Client: My starting design is a nanobody against a DNA binding HTH domain-containing protein. How does it sit?

Target: MLKTKSIQVCTVADVLVKTRGNQLQAAKILGIHRGSLFNWIKAGIEKEKLVRVEIHGDFEEKLTVINH

Nanobody: QVQLQESGGGLVQPGGSLRLSCAASGRLSSDYITSWFRQAPGKEREFVAVAIWSEGRIFYADSVQGRFTVSRDDAKNTVYLQMNSLKPEDTAVYYCAIVIPRERGPNLEYWGQGTQVTVSA

The two are predicted to dock like this:
């Protein structure tokens, strides 16, 4: 059986939907300072912040903001 | 400092095709990340496509998957967005952007000024 790594892209706005608007949880998942997330939401640009989603063959996901 | 200039927009009928170009003022390194966004009147700018060239991966928004294709021409320092099967909903100003990764501090991000695409009967 081959171990695979899957890469997907979403937006910071998509992560906020997944956390039901919980900014602290979203910032933790994204690996960013909560202040950065707050500023993006205030500016209305969270849909422009691209997130690289790295999915390993186990259940673990790693999210990185591409245009941080 | 990188300058980006989009071109190739215009008026096209539904079902038609257009190829947008994004010309960079300097070399487009393989570690740069290029993307396309669009903004329709009265709407927020939305993601269209992103190419992570170093990984050989290109991702598309669901609304354009299968219809739009990103490519590049290294000799011309130009990225393209081939748009097929165009719909009125694709009407927007299209922007290209690049992200230059940095070892320290925020990544650098540069945007073009946009090119208008209008899909109308």
């Amino acid at each position: 059986m081959l171990k695979t790594k899957s890469i997907q892209v979403c937006t910071v706005a998509d992560v906020l939907v997944k956390t039901r608007g919980n900014q602290l949880q979203a910032a933790k998942i994204l690996g960013i300072h909560r202040g950065s997330l707050f500023n993006w939401i205030k500016a209305g640009i969270e849909k422009e912040k691209l997130v690289r989603v790295e999915i390993h063959g186990d259940f673990e996901e790693k999210l990185t903001v591409i245009n941080h | 400092q990188v300058q980006l200039q989009e071109s190739g927009g215009g008026l096209v009928q539904p079902g038609g095709s257009l190829r947008l170009s994004c010309a960079a003022s300097g070399r487009l390194s393989s570690d740069y990340i290029t993307s396309w966004f669009r903004q329709a009147p009265g709407k927020e700018r939305e993601f269209v496509a992103v190419a992570i060239w170093s990984e050989g991966r290109i991702f598309y928004a669901d609304s354009v998957q299968g219809r739009f294709t990103v490519s590049r021409d290294d000799a011309k320092n130009t990225v393209y967005l081939q748009m097929n099967s165009l719909k009125p909903e694709d009407t927007a100003v299209y922007y290209c952007a690049i992200v230059i990764p940095r070892e320290r501090g925020p990544n650098l991000e540069y945007w073009g000024q946009g090119t208008q695409v209008t899909v109308s009967a």

Consultant: The structures and binding effects here are all computed predictions, not experimental findings. Numbering runs sequentially along each chain. The nanobody's Phe37, Phe47, Val50 and Phe59 cover target strand residues, including Ile7, Val9 and Leu50. Its Glu44, Arg45 and Glu55 form salt bridges with the target's Lys47, Glu48 and Arg52, respectively. CDR1 and CDR3 meet the target loop from Ile66 to His68.

Client: The first round is E109H in CDR3, where Glu109 hydrogen-bonds to the target's Asn67. I claim it binds better. Do the predictions agree?

Consultant: They agree, by a wide margin, and it becomes the working design. His109 hydrogen-bonds to the backbone of the target's His68, which may anchor that loop. Contacts shift elsewhere too: the binder's Val50 trades target Val9 for Ile66, and its Arg57 loses a hydrogen bond to Ile7's backbone.

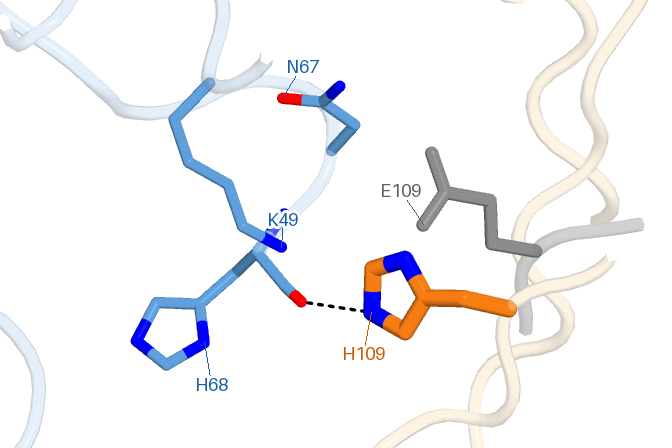
E109H beside the target's Lys49, Asn67 and His68, with the old side chain gray, the new one orange and target residues blue. The close-ups each come from a single predicted structure, whose polar contacts are dashed; the text counts only contacts that most of the models share.

Client: In CDR2, Arg57 lies near the target's Arg52. If I order R57E, should I expect better or worse binding?

Consultant: Better, so it joins the working design. Glu57 forms a salt bridge with Arg52, while the binder's Glu55 loses its own. Turning repulsion into attraction probably explains the gain.

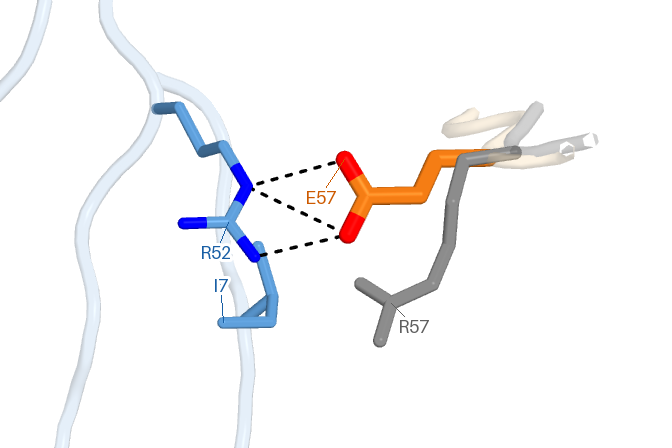
R57E with the target's Ile7 and Arg52.

Client: CDR2's Ile52 rests against the target's Ile66. Would I52Q help or hurt?

Consultant: It is predicted to hurt, so Ile52 stays. Glutamine still reaches Ile66, but the binder's Ile33 loses contact there. A polar amide likely suits this hydrophobic cluster poorly.

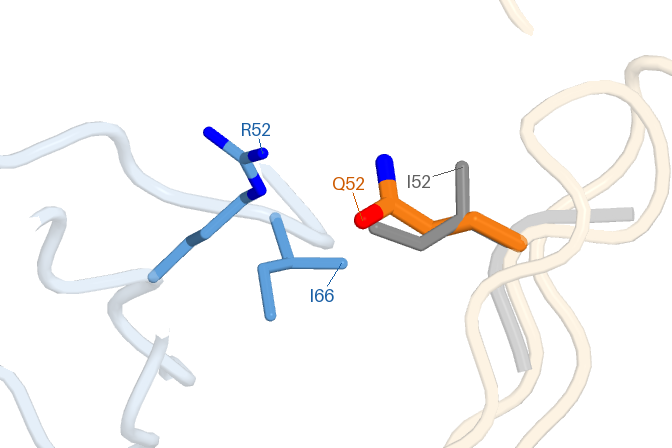
I52Q with the target's Arg52 and Ile66.

Client: CDR2's Phe59 covers the target's Ile7 and Val9, while CDR3's Pro101 has no lasting contact. Would F59L with P101R disrupt binding?

Consultant: No, predicted binding improves, and both are carried forward. Leu59 keeps those partners, Arg101 makes no lasting contact either, and Glu57 now also nestles against target Arg52. Leucine may fit more neatly, but neither replacement can be credited alone.

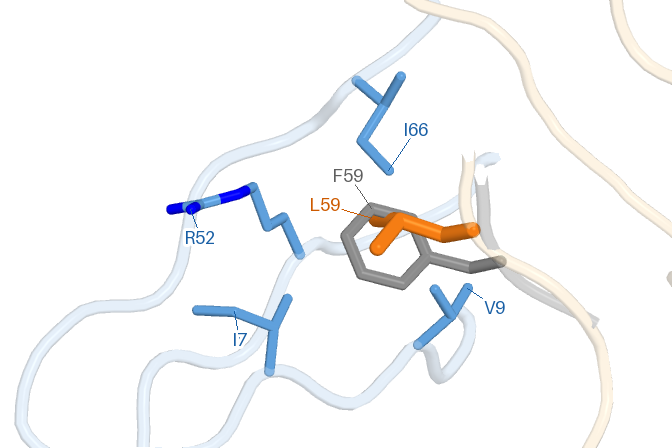
F59L with the target's Ile7, Val9, Arg52 and Ile66.

Client: His109 bonds to the backbone of the target's His68. Does binding go down if H109E restores the glutamate?

Consultant: Yes, predicted binding falls below the working design's. Glu109 makes a salt bridge with the target's Lys49, which apparently cannot make up for the lost backbone bond.

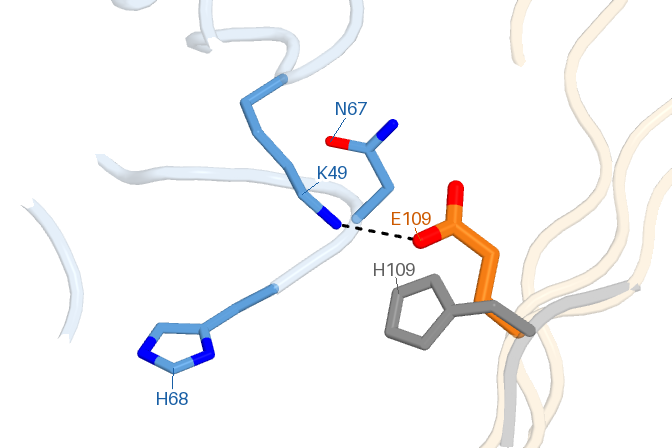
H109E with the target's Lys49, Asn67 and His68.

Client: Could H109M, at that same bonding histidine, weaken the interaction?

Consultant: Yes, severely in the predictions. Methionine only grazes the target's Glu48, Lys49 and Asn67, although the binder's Ile33 gains contact with Asn67. Its side chain cannot donate a hydrogen bond, a likely reason for the drop.

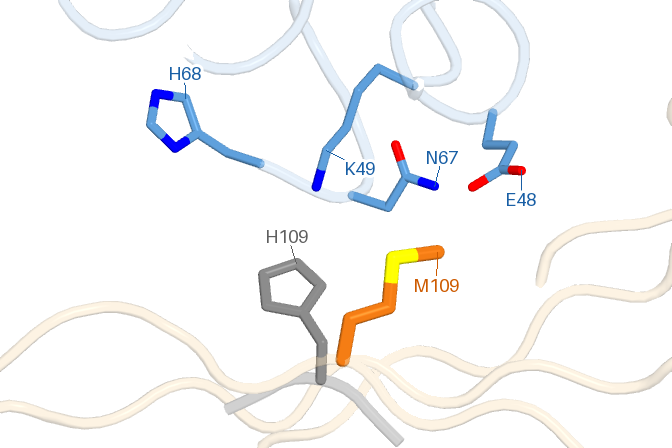
H109M with the target's Glu48, Lys49, Asn67 and His68.

Client: Suppose I say H109T, putting a hydroxyl at that bonding position, beats the working design. Agree or disagree?

Consultant: Disagree; predicted binding is weaker, so histidine stays. Threonine only brushes the target's Lys49 and is probably too short to reach His68's backbone.

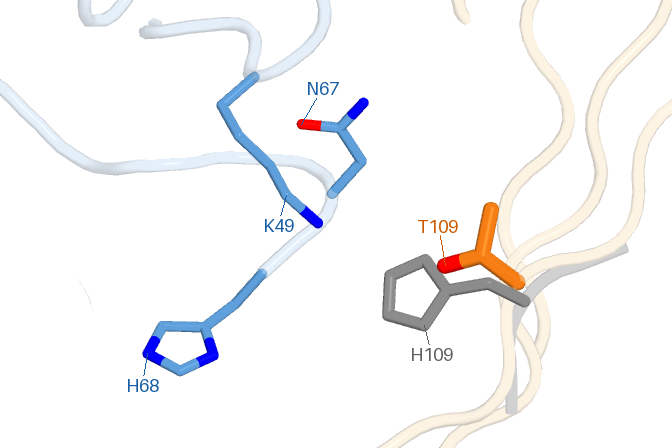
H109T with the target's Lys49, Asn67 and His68.

Client: CDR1's Ile33 lies against the target's Ile66, and Glu57 pairs with its Arg52. Is I33T with E57P a better or worse order?

Consultant: Far worse by prediction, with no reliable bound arrangement to inspect. Threonine offers less hydrophobic surface, while proline removes the charge and constrains the backbone. Either or both could be responsible, and neither is kept.

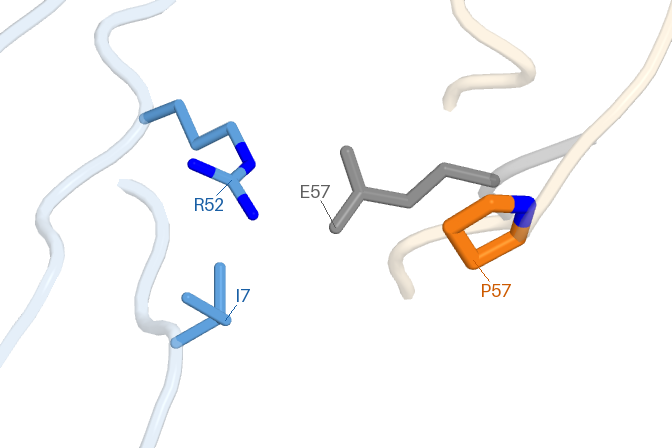
E57P, with the variant laid onto the earlier design's pose, beside the target's Ile7 and Arg52.

Client: CDR1's Ser35 grazes the target's Leu50 and Asn67, and CDR2's Val50 presses on its Leu50 and Ile66. Would S35N with V50Y help or hurt?

Consultant: They are expected to hurt badly, and the variant's placement is uncertain. Both side chains grow, so crowding is plausible, but their effects cannot be separated.

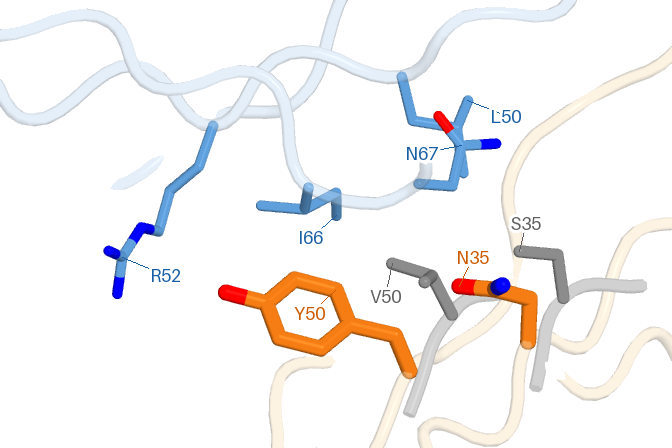
V50Y and S35N with the target's Leu50, Arg52, Ile66 and Asn67.

Client: Would I33N alone disrupt binding, given Ile33's contact with the target's Ile66?

Consultant: Yes, the predicted loss is large, and no dependable complex emerges. Asparagine is similar in size but polar, which suggests that Ile66 needs a hydrophobic partner here.

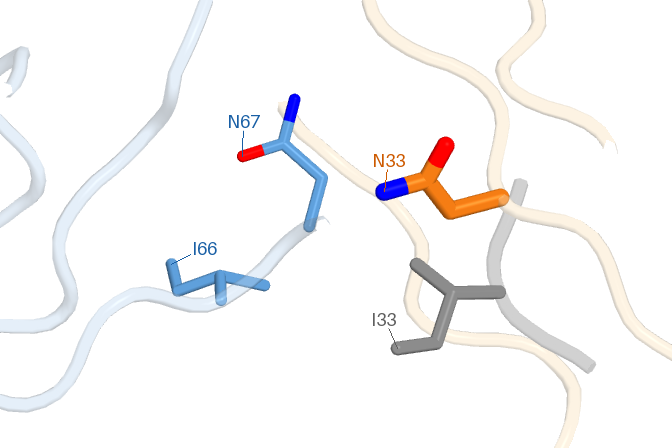
I33N with the target's Ile66 and Asn67.

Client: Glu57 both leans on the target's Arg52 and forms a salt bridge with it. Does binding fall after E57Y?

Consultant: Yes, predicted binding falls steeply. Tyrosine lies against target Ile7 and Arg52, and the binder's Glu55 regains its salt bridge. Neither seems to substitute for a negative charge at position 57, so Glu57 stays.

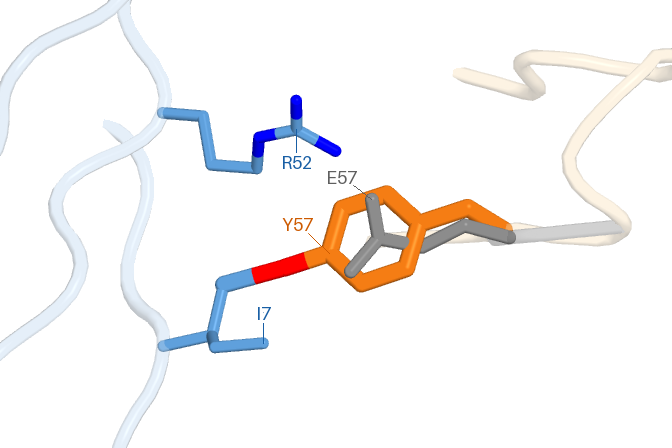
E57Y with the target's Ile7 and Arg52.

Client: CDR3's Asn107 now only skims the target's His68. Could N107D weaken the interaction?

Consultant: Yes, it is modelled as weaker. Aspartate also skims His68, but the binder's Val99 loses contact with Asn67, and His109 loses its backbone bond. The new charge may unsettle CDR3, acting through its neighbors.

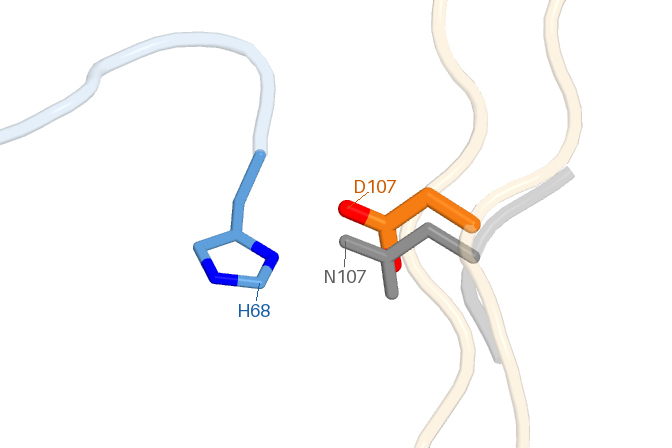
N107D with the target's His68.

Client: Ser35 lightly touches the target's Leu50 and Asn67. My claim for this round is that S35R improves on the working design. Agree?

Consultant: Disagree; it is predicted to bind much worse, with no trustworthy placement on the target. There may be no room for a long, charged side chain.

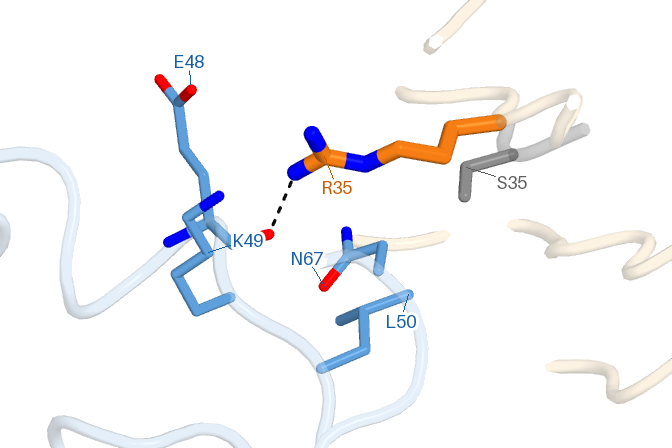
S35R with the target's Glu48, Lys49, Leu50 and Asn67.

Client: I'm weighing I33K, again at the isoleucine against the target's Ile66. Better or worse?

Consultant: Much worse in the predictions. Lysine still lies against Ile66, so contacts alone don't explain it. As with asparagine, polarity beside a hydrophobic residue is the likely cost.

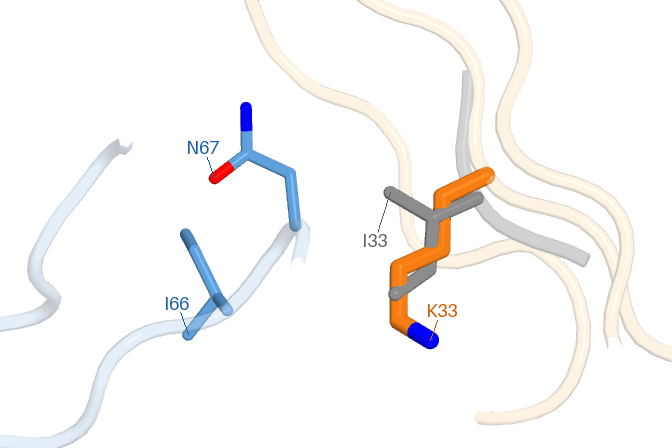
I33K with the target's Ile66 and Asn67.

Client: Would S35G help or hurt, removing the side chain that brushes the target's Leu50 and Asn67?

Consultant: It is predicted to hurt greatly. Glycine holds no lasting target contact, but losing such a light touch hardly explains that. With larger and smaller residues both faring poorly, serine may fill a tight space or support the nanobody's own shape.

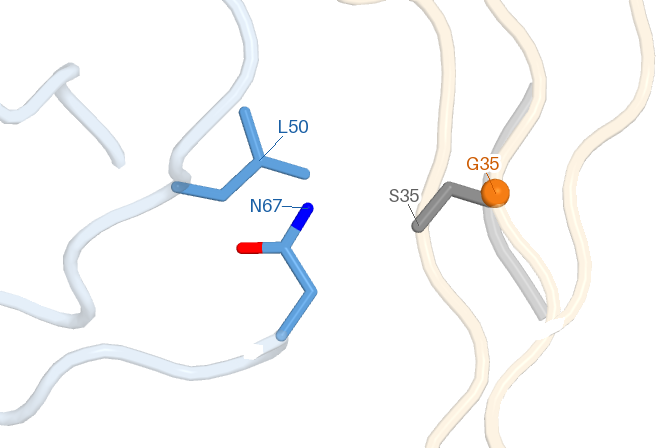
S35G with the target's Leu50 and Asn67.

Client: Leu59 covers the target's Ile7 and Val9, and His109 bonds to the backbone of its His68. Would L59Y with H109N disrupt binding?

Consultant: Yes, predicted binding weakens. Tyr59 keeps both partners and hydrogen-bonds to target Arg52, while Glu57 loses its close packing there. Asn109 only grazes Lys49, Asn67 and His68. The missing backbone bond fits the other replacements of His109, but this pair doesn't isolate a cause.

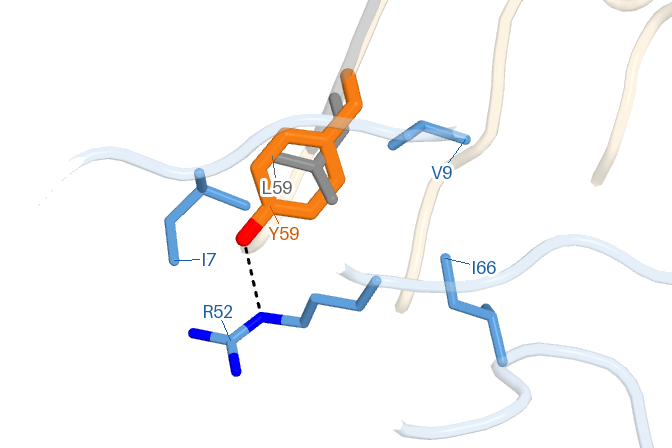
L59Y with the target's Ile7, Val9, Arg52 and Ile66.

Client: Which design is best overall?

Consultant: The one carrying E109H, R57E, F59L and P101R. It is predicted to bind far better than the start, with a confidently modelled interface.

Final sequence: QVQLQESGGGLVQPGGSLRLSCAASGRLSSDYITSWFRQAPGKEREFVAVAIWSEGEILYADSVQGRFTVSRDDAKNTVYLQMNSLKPEDTAVYYCAIVIRRERGPNLHYWGQGTQVTVSA

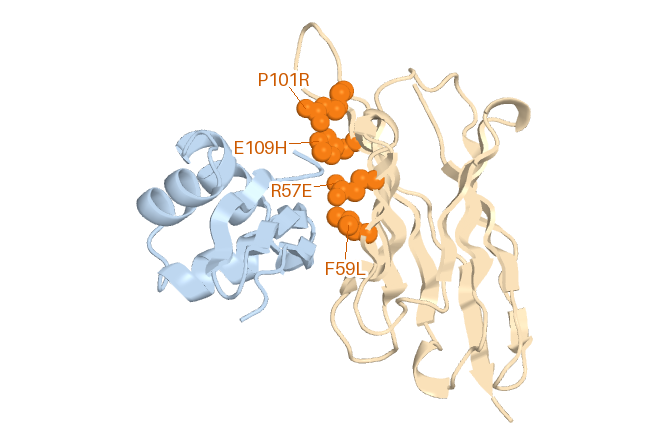
The whole final complex, with the target pale blue, the binder pale orange and side chains that differ from the start as orange spheres.

Client: What does this target want from a binder?

Consultant: The predictions favor histidine at binder position 109, bonding to the backbone of target His68, and glutamate at 57, facing target Arg52. They favor hydrophobic cover: the binder's Ile33, Val50 and Ile52 around Ile66, Leu59 over Ile7 and Val9, and Phe37 and Phe47 against Leu50. The binder's Glu44 and Arg45 also pair with the target's Lys47 and Glu48, though no round varies them or those two phenylalanines.

The predictions argue against polar or charged side chains facing Ile66, giving up the negative charge at 57, or trading His109's backbone bond for a salt bridge. They also favor keeping the binder's Ser35 and Asn107, since a residue that scarcely touches the target can still be costly to replace.